Designing a minibinder against a Pseudomonadota lysozyme

This site on a lysozyme from Pseudomonadota poses a mixed chemical problem. Tyrosine, proline and leucine side chains offer nonpolar surface, but they lie among glutamates, lysines and an arginine, which are costly to take out of water. A binder has to accommodate both kinds of chemistry within a small area.

Target sequence: MTKEEANVAAFLKLIRFAEHHSDSDDVYFLLYGGKQRFLDTSKHPNQRIQAWGKESTAAGAYQILYPTWYEAWKKGIVTDFSKASQDKLAIEKLRSRHALGYVEQGDIDHAIPILRKEWTSLPGAAQSKMTMDEARTLFAKYLGEVAGRP

Starting binder, 70 residues: MTRREVMREFVRDLARENGYDPDISEEELDEIFRRFGLDAASLDDLSLEGFLDFFLRFQLEPKPFLRRRQ

The two are predicted to dock like this:
Amino acid sequence: MTKEEANVAAFLKLIRFAEHHSDSDDVYFLLYGGKQRFLDTSKHPNQRIQAWGKESTAAGAYQILYPTWYEAWKKGIVTDFSKASQDKLAIEKLRSRHALGYVEQGDIDHAIPILRKEWTSLPGAAQSKMTMDEARTLFAKYLGEVAGRP
Amino acid sequence: MTRREVMREFVRDLARENGYDPDISEEELDEIFRRFGLDAASLDDLSLEGFLDFFLRFQLEPKPFLRRRQ
Repeated sequence: MTKEEANVAAFLKLIRFAEHHSDSDDVYFLLYGGKQRFLDTSKHPNQRIQAWGKESTAAGAYQILYPTWYEAWKKGIVTDFSKASQDKLAIEKLRSRHALGYVEQGDIDHAIPILRKEWTSLPGAAQSKMTMDEARTLFAKYLGEVAGRP
Repeated sequence: MTRREVMREFVRDLARENGYDPDISEEELDEIFRRFGLDAASLDDLSLEGFLDFFLRFQLEPKPFLRRRQ
């Protein structure tokens, strides 16, 4: 695993924690609202769930919207909604927002302000429960975990 | 595949999956987008927000735009 790959993997864990307060693999199977699950990962579940005064199809570890998955699927970028495909879609979002380079360098102080528009659980968003100091601490922790494991 | 092509395929897929007639000509698709308030000639220029809004709103109420399959 390269340094850049480790930084990306650690940052993905940070996003999952920000979205779900867990980095358990169980989060890959959560629907919007965090109270219901899906089982079939051959496709994005596309279930419209009412929560927090909104309706959304957000699903999985990164709370990906159905149209985001559908477009990537039609373009052949992903072929399912497996954990690996969800990770790939998250990385594609980092790239399209021009934050991937910052994440690859471990520069979360530049990456997070760009990305909190996509994931409003990240520090600095109006309803975020995570401070920037907590994000730095978690990122360093996760980076040690992914880089320190064979 | 362009965004326009993705949106066209979505309308056909939704029709097929929900009991509507999926045999929808290109001209019919352009009219559906126009009736939805979109400029069919400019779909590839649609913002991300416009793209997501189309999916959400069209899925909620496709019936005015599609024919039932018999």

The binder meets the target mainly through helices 1 and 3. Each candidate is compared with the parent, meaning the best design up to that point. All complexes here are computer models, and the binding outcomes are predictions drawn from them, not measurements.

1. Mutating phenylalanine 10 to isoleucine in helix 1 is predicted to impair binding severely. In the parent, this residue rests against the target's Tyr70, with a backbone hydrogen bond between them. The candidate has no reliable placement on the target, so one can only infer that a shorter, branched side chain replaces the ring poorly.

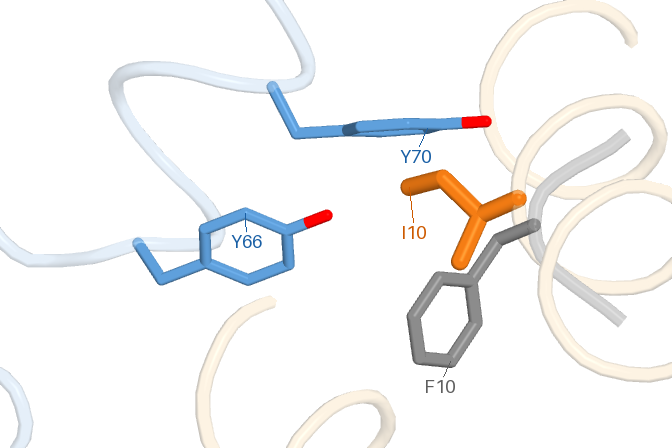
Phenylalanine 10 to isoleucine near target Tyr66 and Tyr70, with the old side chain gray, the new one orange and target residues blue. Here and below, any dashes link polar atoms that lie close in one sampled model; the text follows the consensus of the predictions, so the two can differ.

2. Phenylalanine 10 to leucine also brings a large predicted loss, again without a dependable binding mode. Leucine suits helices better than isoleucine does, which suggests that the missing ingredient is the broad aromatic face against the target's Tyr70.

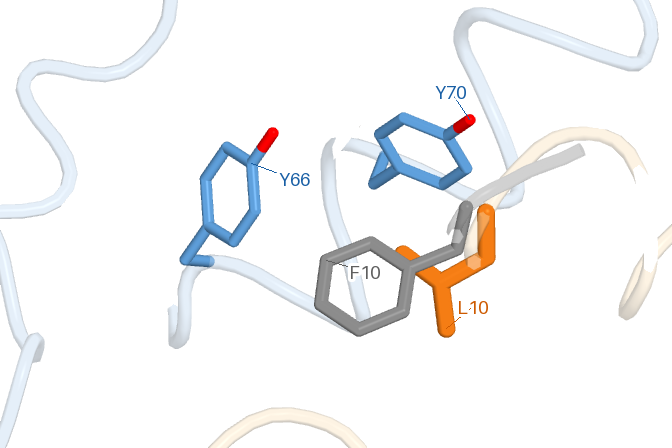
Phenylalanine 10 to leucine, overlaid on the parent's pose, with target Tyr66 and Tyr70.

3. In helix 3, phenylalanine 55 to arginine is predicted to impair binding greatly. Phe55 covers the target's Tyr66, Pro67 and Tyr70. The candidate's position is uncertain, but burying a charge on this largely nonpolar patch is a plausible penalty.

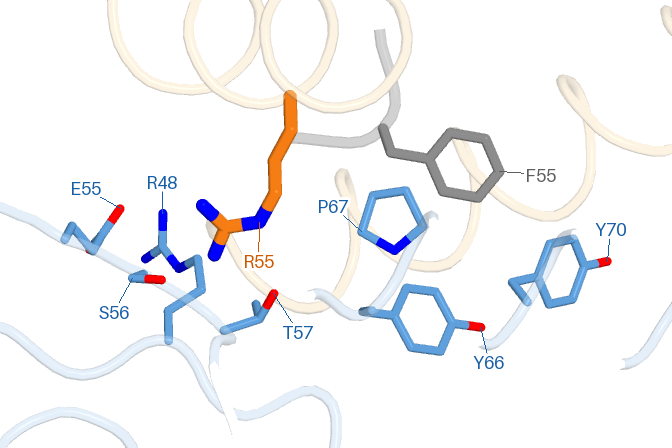
Phenylalanine 55 to arginine, with target residues including Tyr66, Pro67 and Tyr70.

4. With phenylalanine 51 to arginine, one helical turn earlier, predicted binding falls sharply. The original ring lies against the target's Pro67 and Glu71. Arginine could in principle pair with that glutamate, but no convincing complex emerges, suggesting that nonpolar packing matters more here.

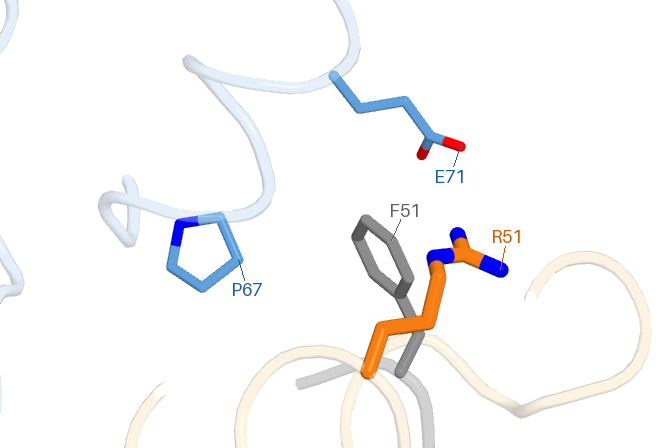
Phenylalanine 51 to arginine, superimposed on the parent's pose beside target Pro67 and Glu71.

5. Combining leucine 14 to tyrosine, leucine 52 to glutamate and leucine 60 to arginine is predicted to improve binding greatly. In helix 3, Glu52 keeps the leucine's packing against target Leu65 and Pro67 and adds a hydrogen bond to Ser56. Where Leu60 only grazes target Arg48, Arg60 forms a salt bridge with target Glu55, and the binder's Leu56 now reaches Arg48. Position 14, in helix 1, has no lasting target contact either way. The new polar pairings probably help, though no single mutation can be credited. This candidate becomes the parent.

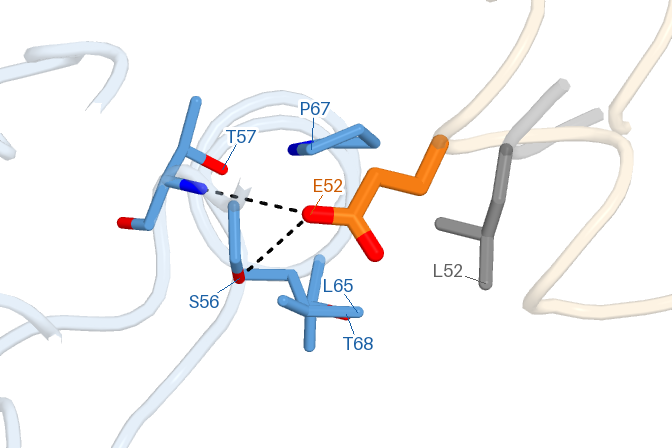
Leucine 52 to glutamate, with target Ser56, Thr57, Leu65, Pro67 and Thr68.

6. Leucine 56 to isoleucine, glutamine 59 to tyrosine and arginine 60 to phenylalanine, all in helix 3, are together predicted to impair binding. Ile56 loses the packing against target Arg48 and Glu55. Tyr59 gives up a hydrogen bond to target Asn46 and leans on Arg48, while Phe60 replaces the salt bridge with packing against Arg48 and Glu55. The binder's Leu48 also gains contact with target Thr68, but the added packing apparently cannot repay these losses.

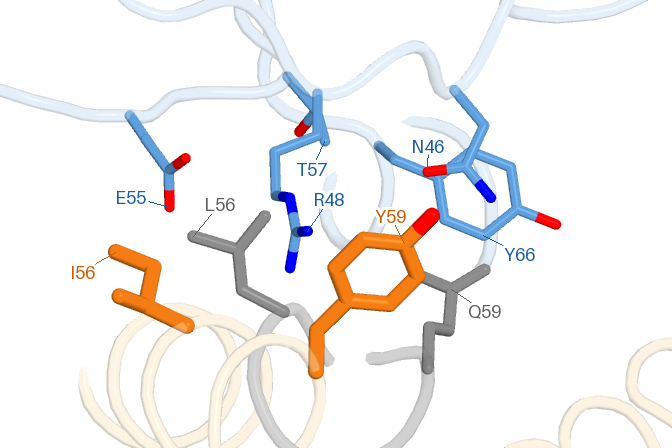
Glutamine 59 to tyrosine and leucine 56 to isoleucine, near target Asn46, Arg48 and Glu55.

7. Changing aspartate 13 to tryptophan in helix 1 strongly impairs predicted binding. Asp13 hydrogen-bonds to the target's Tyr70 and pairs with its Lys74. The candidate cannot be placed with confidence, and lost charge or added bulk could each be responsible.

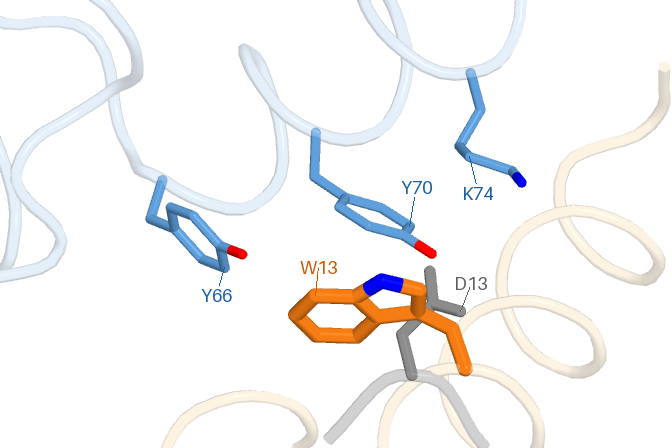
Aspartate 13 to tryptophan, with target Tyr66, Tyr70 and Lys74.

8. At the binder's N-terminus, methionine 1 to glutamate is predicted to impair binding. Met1 lies along the target's Lys74, whereas Glu1 finds no stable partner despite its complementary charge. Lysine has a long hydrocarbon stem, and that may be what methionine exploits.

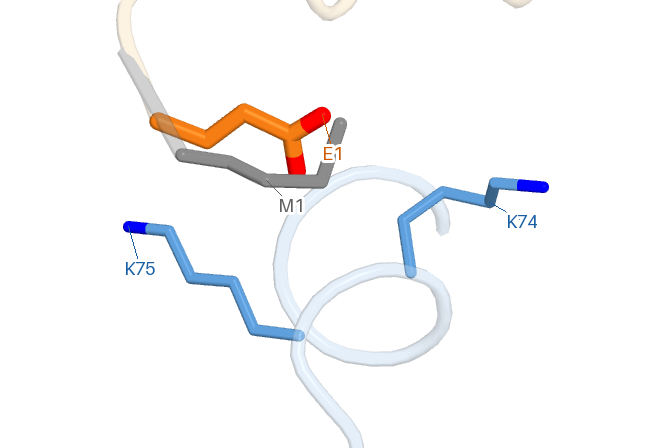
Methionine 1 to glutamate beside target Lys74 and Lys75.

9. Methionine 1 to glutamine causes a large predicted loss of binding. Gln1 only brushes target Lys74 and Lys75, and the backbone hydrogen bond between binder Glu9 and target Tyr70 disappears. Binder Arg60 also sits near the like-charged target Arg48, with uncertain effect. Both polar replacements point to a preference for nonpolar character at position 1.

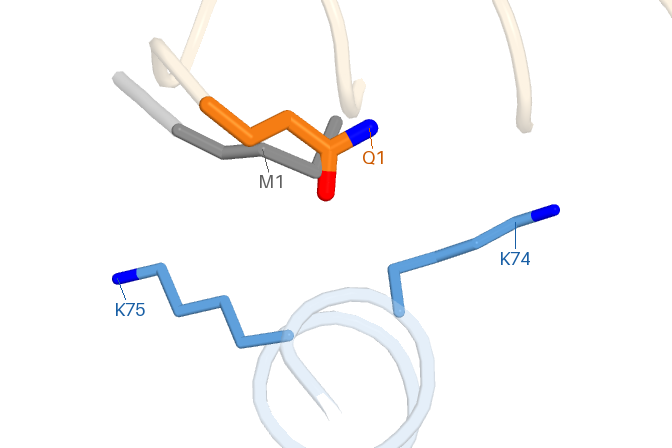
Methionine 1 to glutamine beside target Lys74 and Lys75.

10. The candidate with valine 6 to leucine, glutamate 52 to glutamine and arginine 60 to leucine is predicted to bind far more weakly. In helix 1, Leu6 retains contact with target Tyr70 and Glu71 and extends to Lys74, which binder Met1 no longer packs against. Gln52 still covers target Leu65 and Pro67 but lacks the hydrogen bond to Ser56. Leu60 trades the salt bridge to target Glu55 for packing against Arg48. The lost polar interactions are likely contributors, although the effects cannot be separated.

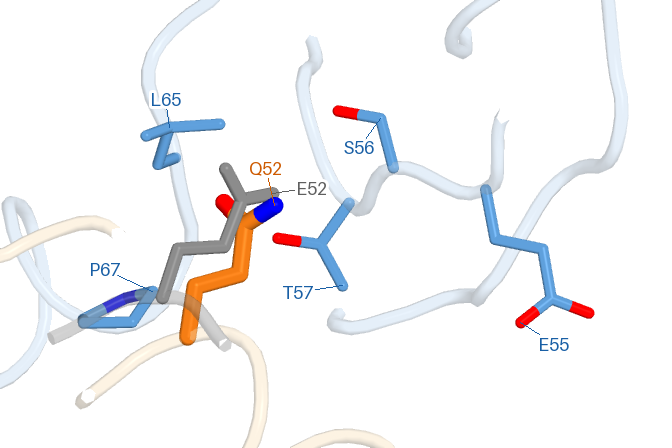
Glutamate 52 to glutamine, with target residues including Ser56, Leu65 and Pro67.

11. Leucine 48 to aspartate in helix 3 is predicted to improve binding greatly. Leu48 sits against target Leu65, while Asp48 makes only glancing contact with target Lys93. Binder Arg3 gains packing against target Glu71, and Arg60 lies near target Arg48, so that pairing of like charges seems tolerable. Attraction toward the lysine may help, but the contacts do not explain so large a gain. This candidate is the new parent.

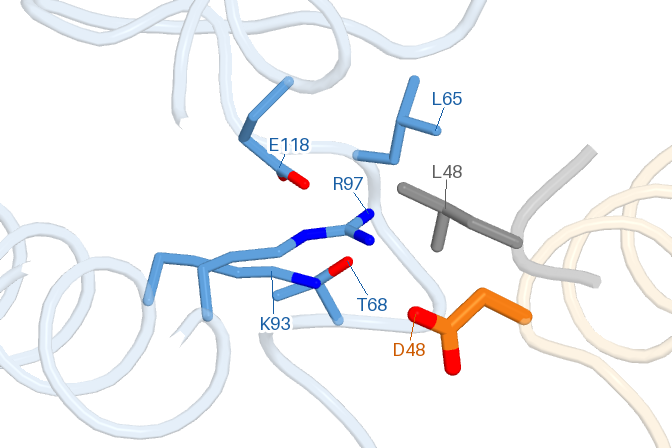
Leucine 48 to aspartate, with target Leu65, Thr68, Lys93, Arg97 and Glu118.

12. Together, arginine 3 to threonine, phenylalanine 10 to leucine and arginine 60 to leucine severely impair predicted binding. Thr3, in helix 1, loses the salt bridge to target Glu71, and Leu60 loses the one to Glu55. Leu10 keeps the ring's contacts with target Tyr66 and Tyr70, yet binder Phe51 comes away from Glu71, and Phe55 from Pro67 and Tyr70. New hydrogen bonds from binder Asp48 to target Thr68 and from Glu52 to the target's Thr57 backbone apparently fail to compensate.

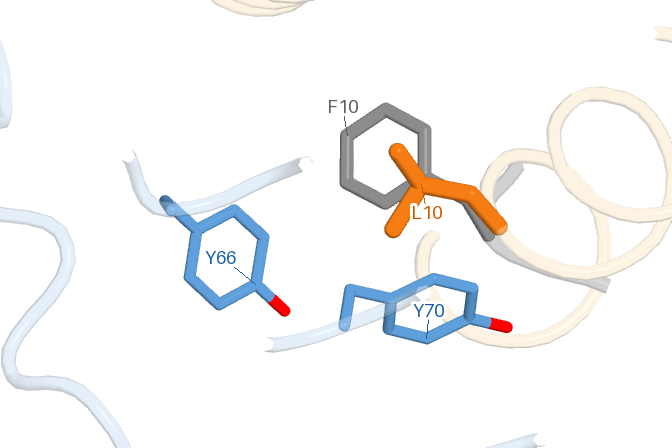
Phenylalanine 10 to leucine next to target Tyr66 and Tyr70.

13. Arginine 3 to phenylalanine, valine 6 to arginine and arginine 34 to glutamate are jointly predicted to impair binding greatly. No trustworthy complex results. Judging from the parent, the candidate removes a salt bridge to target Glu71 and puts a long, charged side chain where valine fits against Tyr70 and Glu71. Arg34, in helix 2, has no persistent target contact to lose.

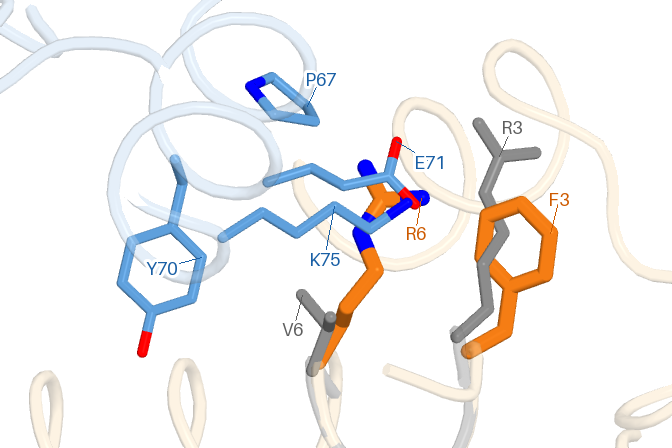
Valine 6 to arginine and arginine 3 to phenylalanine, overlaid on the parent's pose, with target Pro67, Tyr70, Glu71 and Lys75.

14. Mutating arginine 3 to lysine is predicted to impair binding. The salt bridge to target Glu71 survives, but the packing against that residue goes, as does the contact between binder Leu56 and target Glu55. Arginine's flat guanidinium group seems to supply useful surface as well as charge.

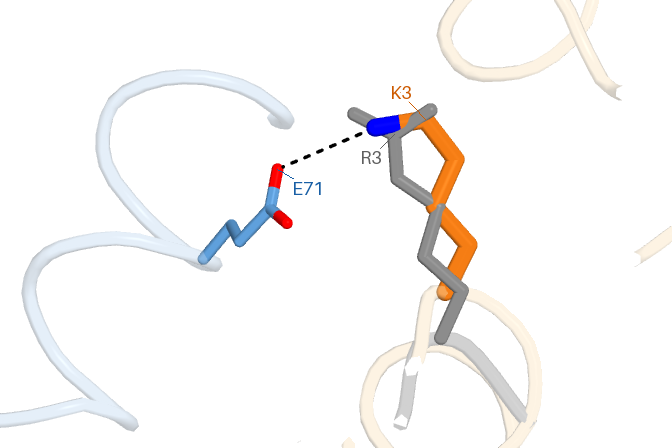
Arginine 3 to lysine beside target Glu71.

15. For glutamine 59 to arginine, the prediction is a steep drop in binding. The hydrogen bond to target Asn46 remains, but Arg59 presses against the positively charged target Arg48. Binder Leu56 loses its packing against Arg48 and Glu55, and Phe10 parts from target Tyr66. Repulsion and crowding probably outweigh a new salt bridge between binder Glu49 and target Arg97.

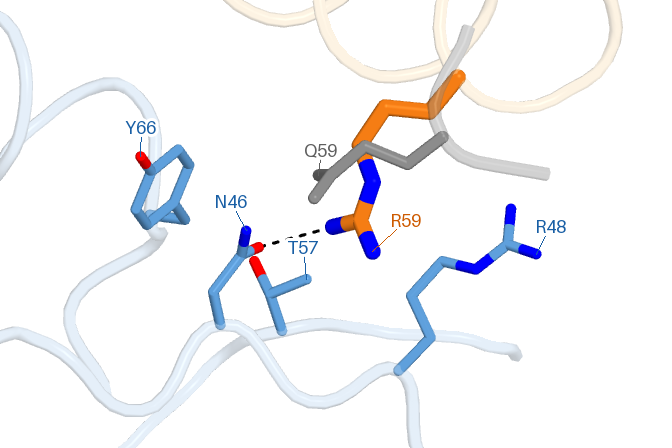
Glutamine 59 to arginine, with target Asn46, Arg48, Thr57 and Tyr66.

16. The combination of aspartate 13 to glutamine, aspartate 39 to glutamate and aspartate 44 to serine is predicted to impair binding. Gln13 keeps the hydrogen bond to target Tyr70 but cannot form the salt bridge with Lys74, and binder Glu9 loses its backbone hydrogen bond with Tyr70. Loop positions 39 and 44 make no consistent target contact before or after, so position 13 is the likeliest cause, though it is not isolated.

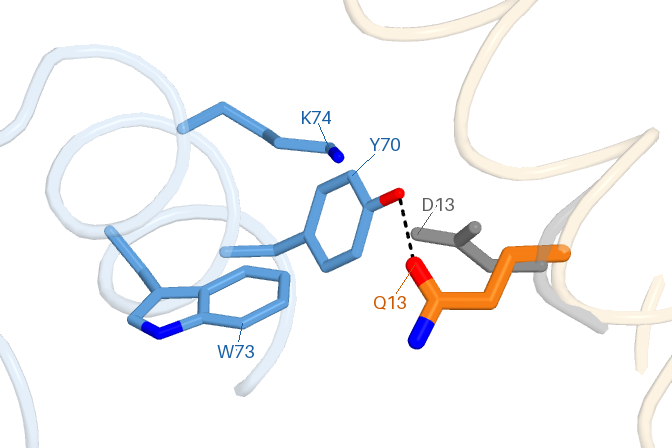
Aspartate 13 to glutamine, with target Tyr70, Trp73 and Lys74.

Candidate 11 ranks best overall, carrying Tyr14, Asp48, Glu52 and Arg60 in place of the starting leucines. Its interface is confidently modelled, and it is predicted to bind far better than the starting design.

Its sequence: MTRREVMREFVRDYARENGYDPDISEEELDEIFRRFGLDAASLDDLSDEGFEDFFLRFQREPKPFLRRRQ

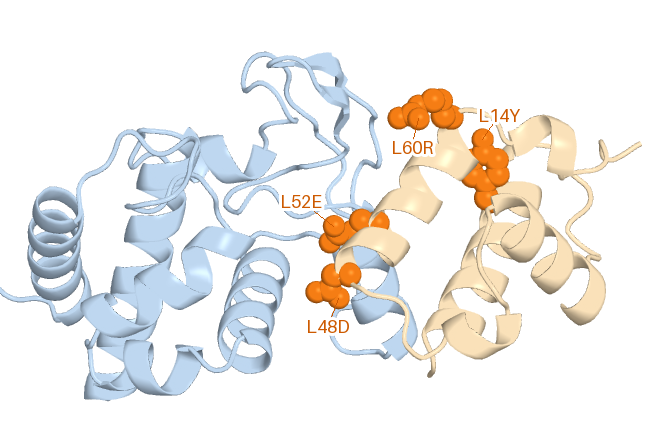
The whole final complex, with the target pale blue, the binder pale orange and side chains that differ from the start as orange spheres.

For this target, the predictions favor an aromatic center, with binder Phe10, Phe51 and Phe55 covering the surface around the target's Tyr66, Pro67 and Tyr70. Compact Val6 and nonpolar Met1 extend that packing toward target Glu71 and Lys74.

Around the center, they favor matched polar partners: Arg3 for target Glu71, acidic Glu9 and Asp13 for target Lys74, neutral Gln59 for target Asn46, and Arg60 for target Glu55. Aspartate is preferred to leucine at binder position 48, while Glu52 and Leu56 rest on the target's loops. Support for positions 6, 52, 56 and 60 comes from combined mutations, and for Glu9 from contacts alone.

The changes to avoid, according to these models, are aliphatic or charged replacements for the central rings, polar residues at position 1, a positive charge at position 59, and trading the surrounding salt bridges for hydrophobic bulk.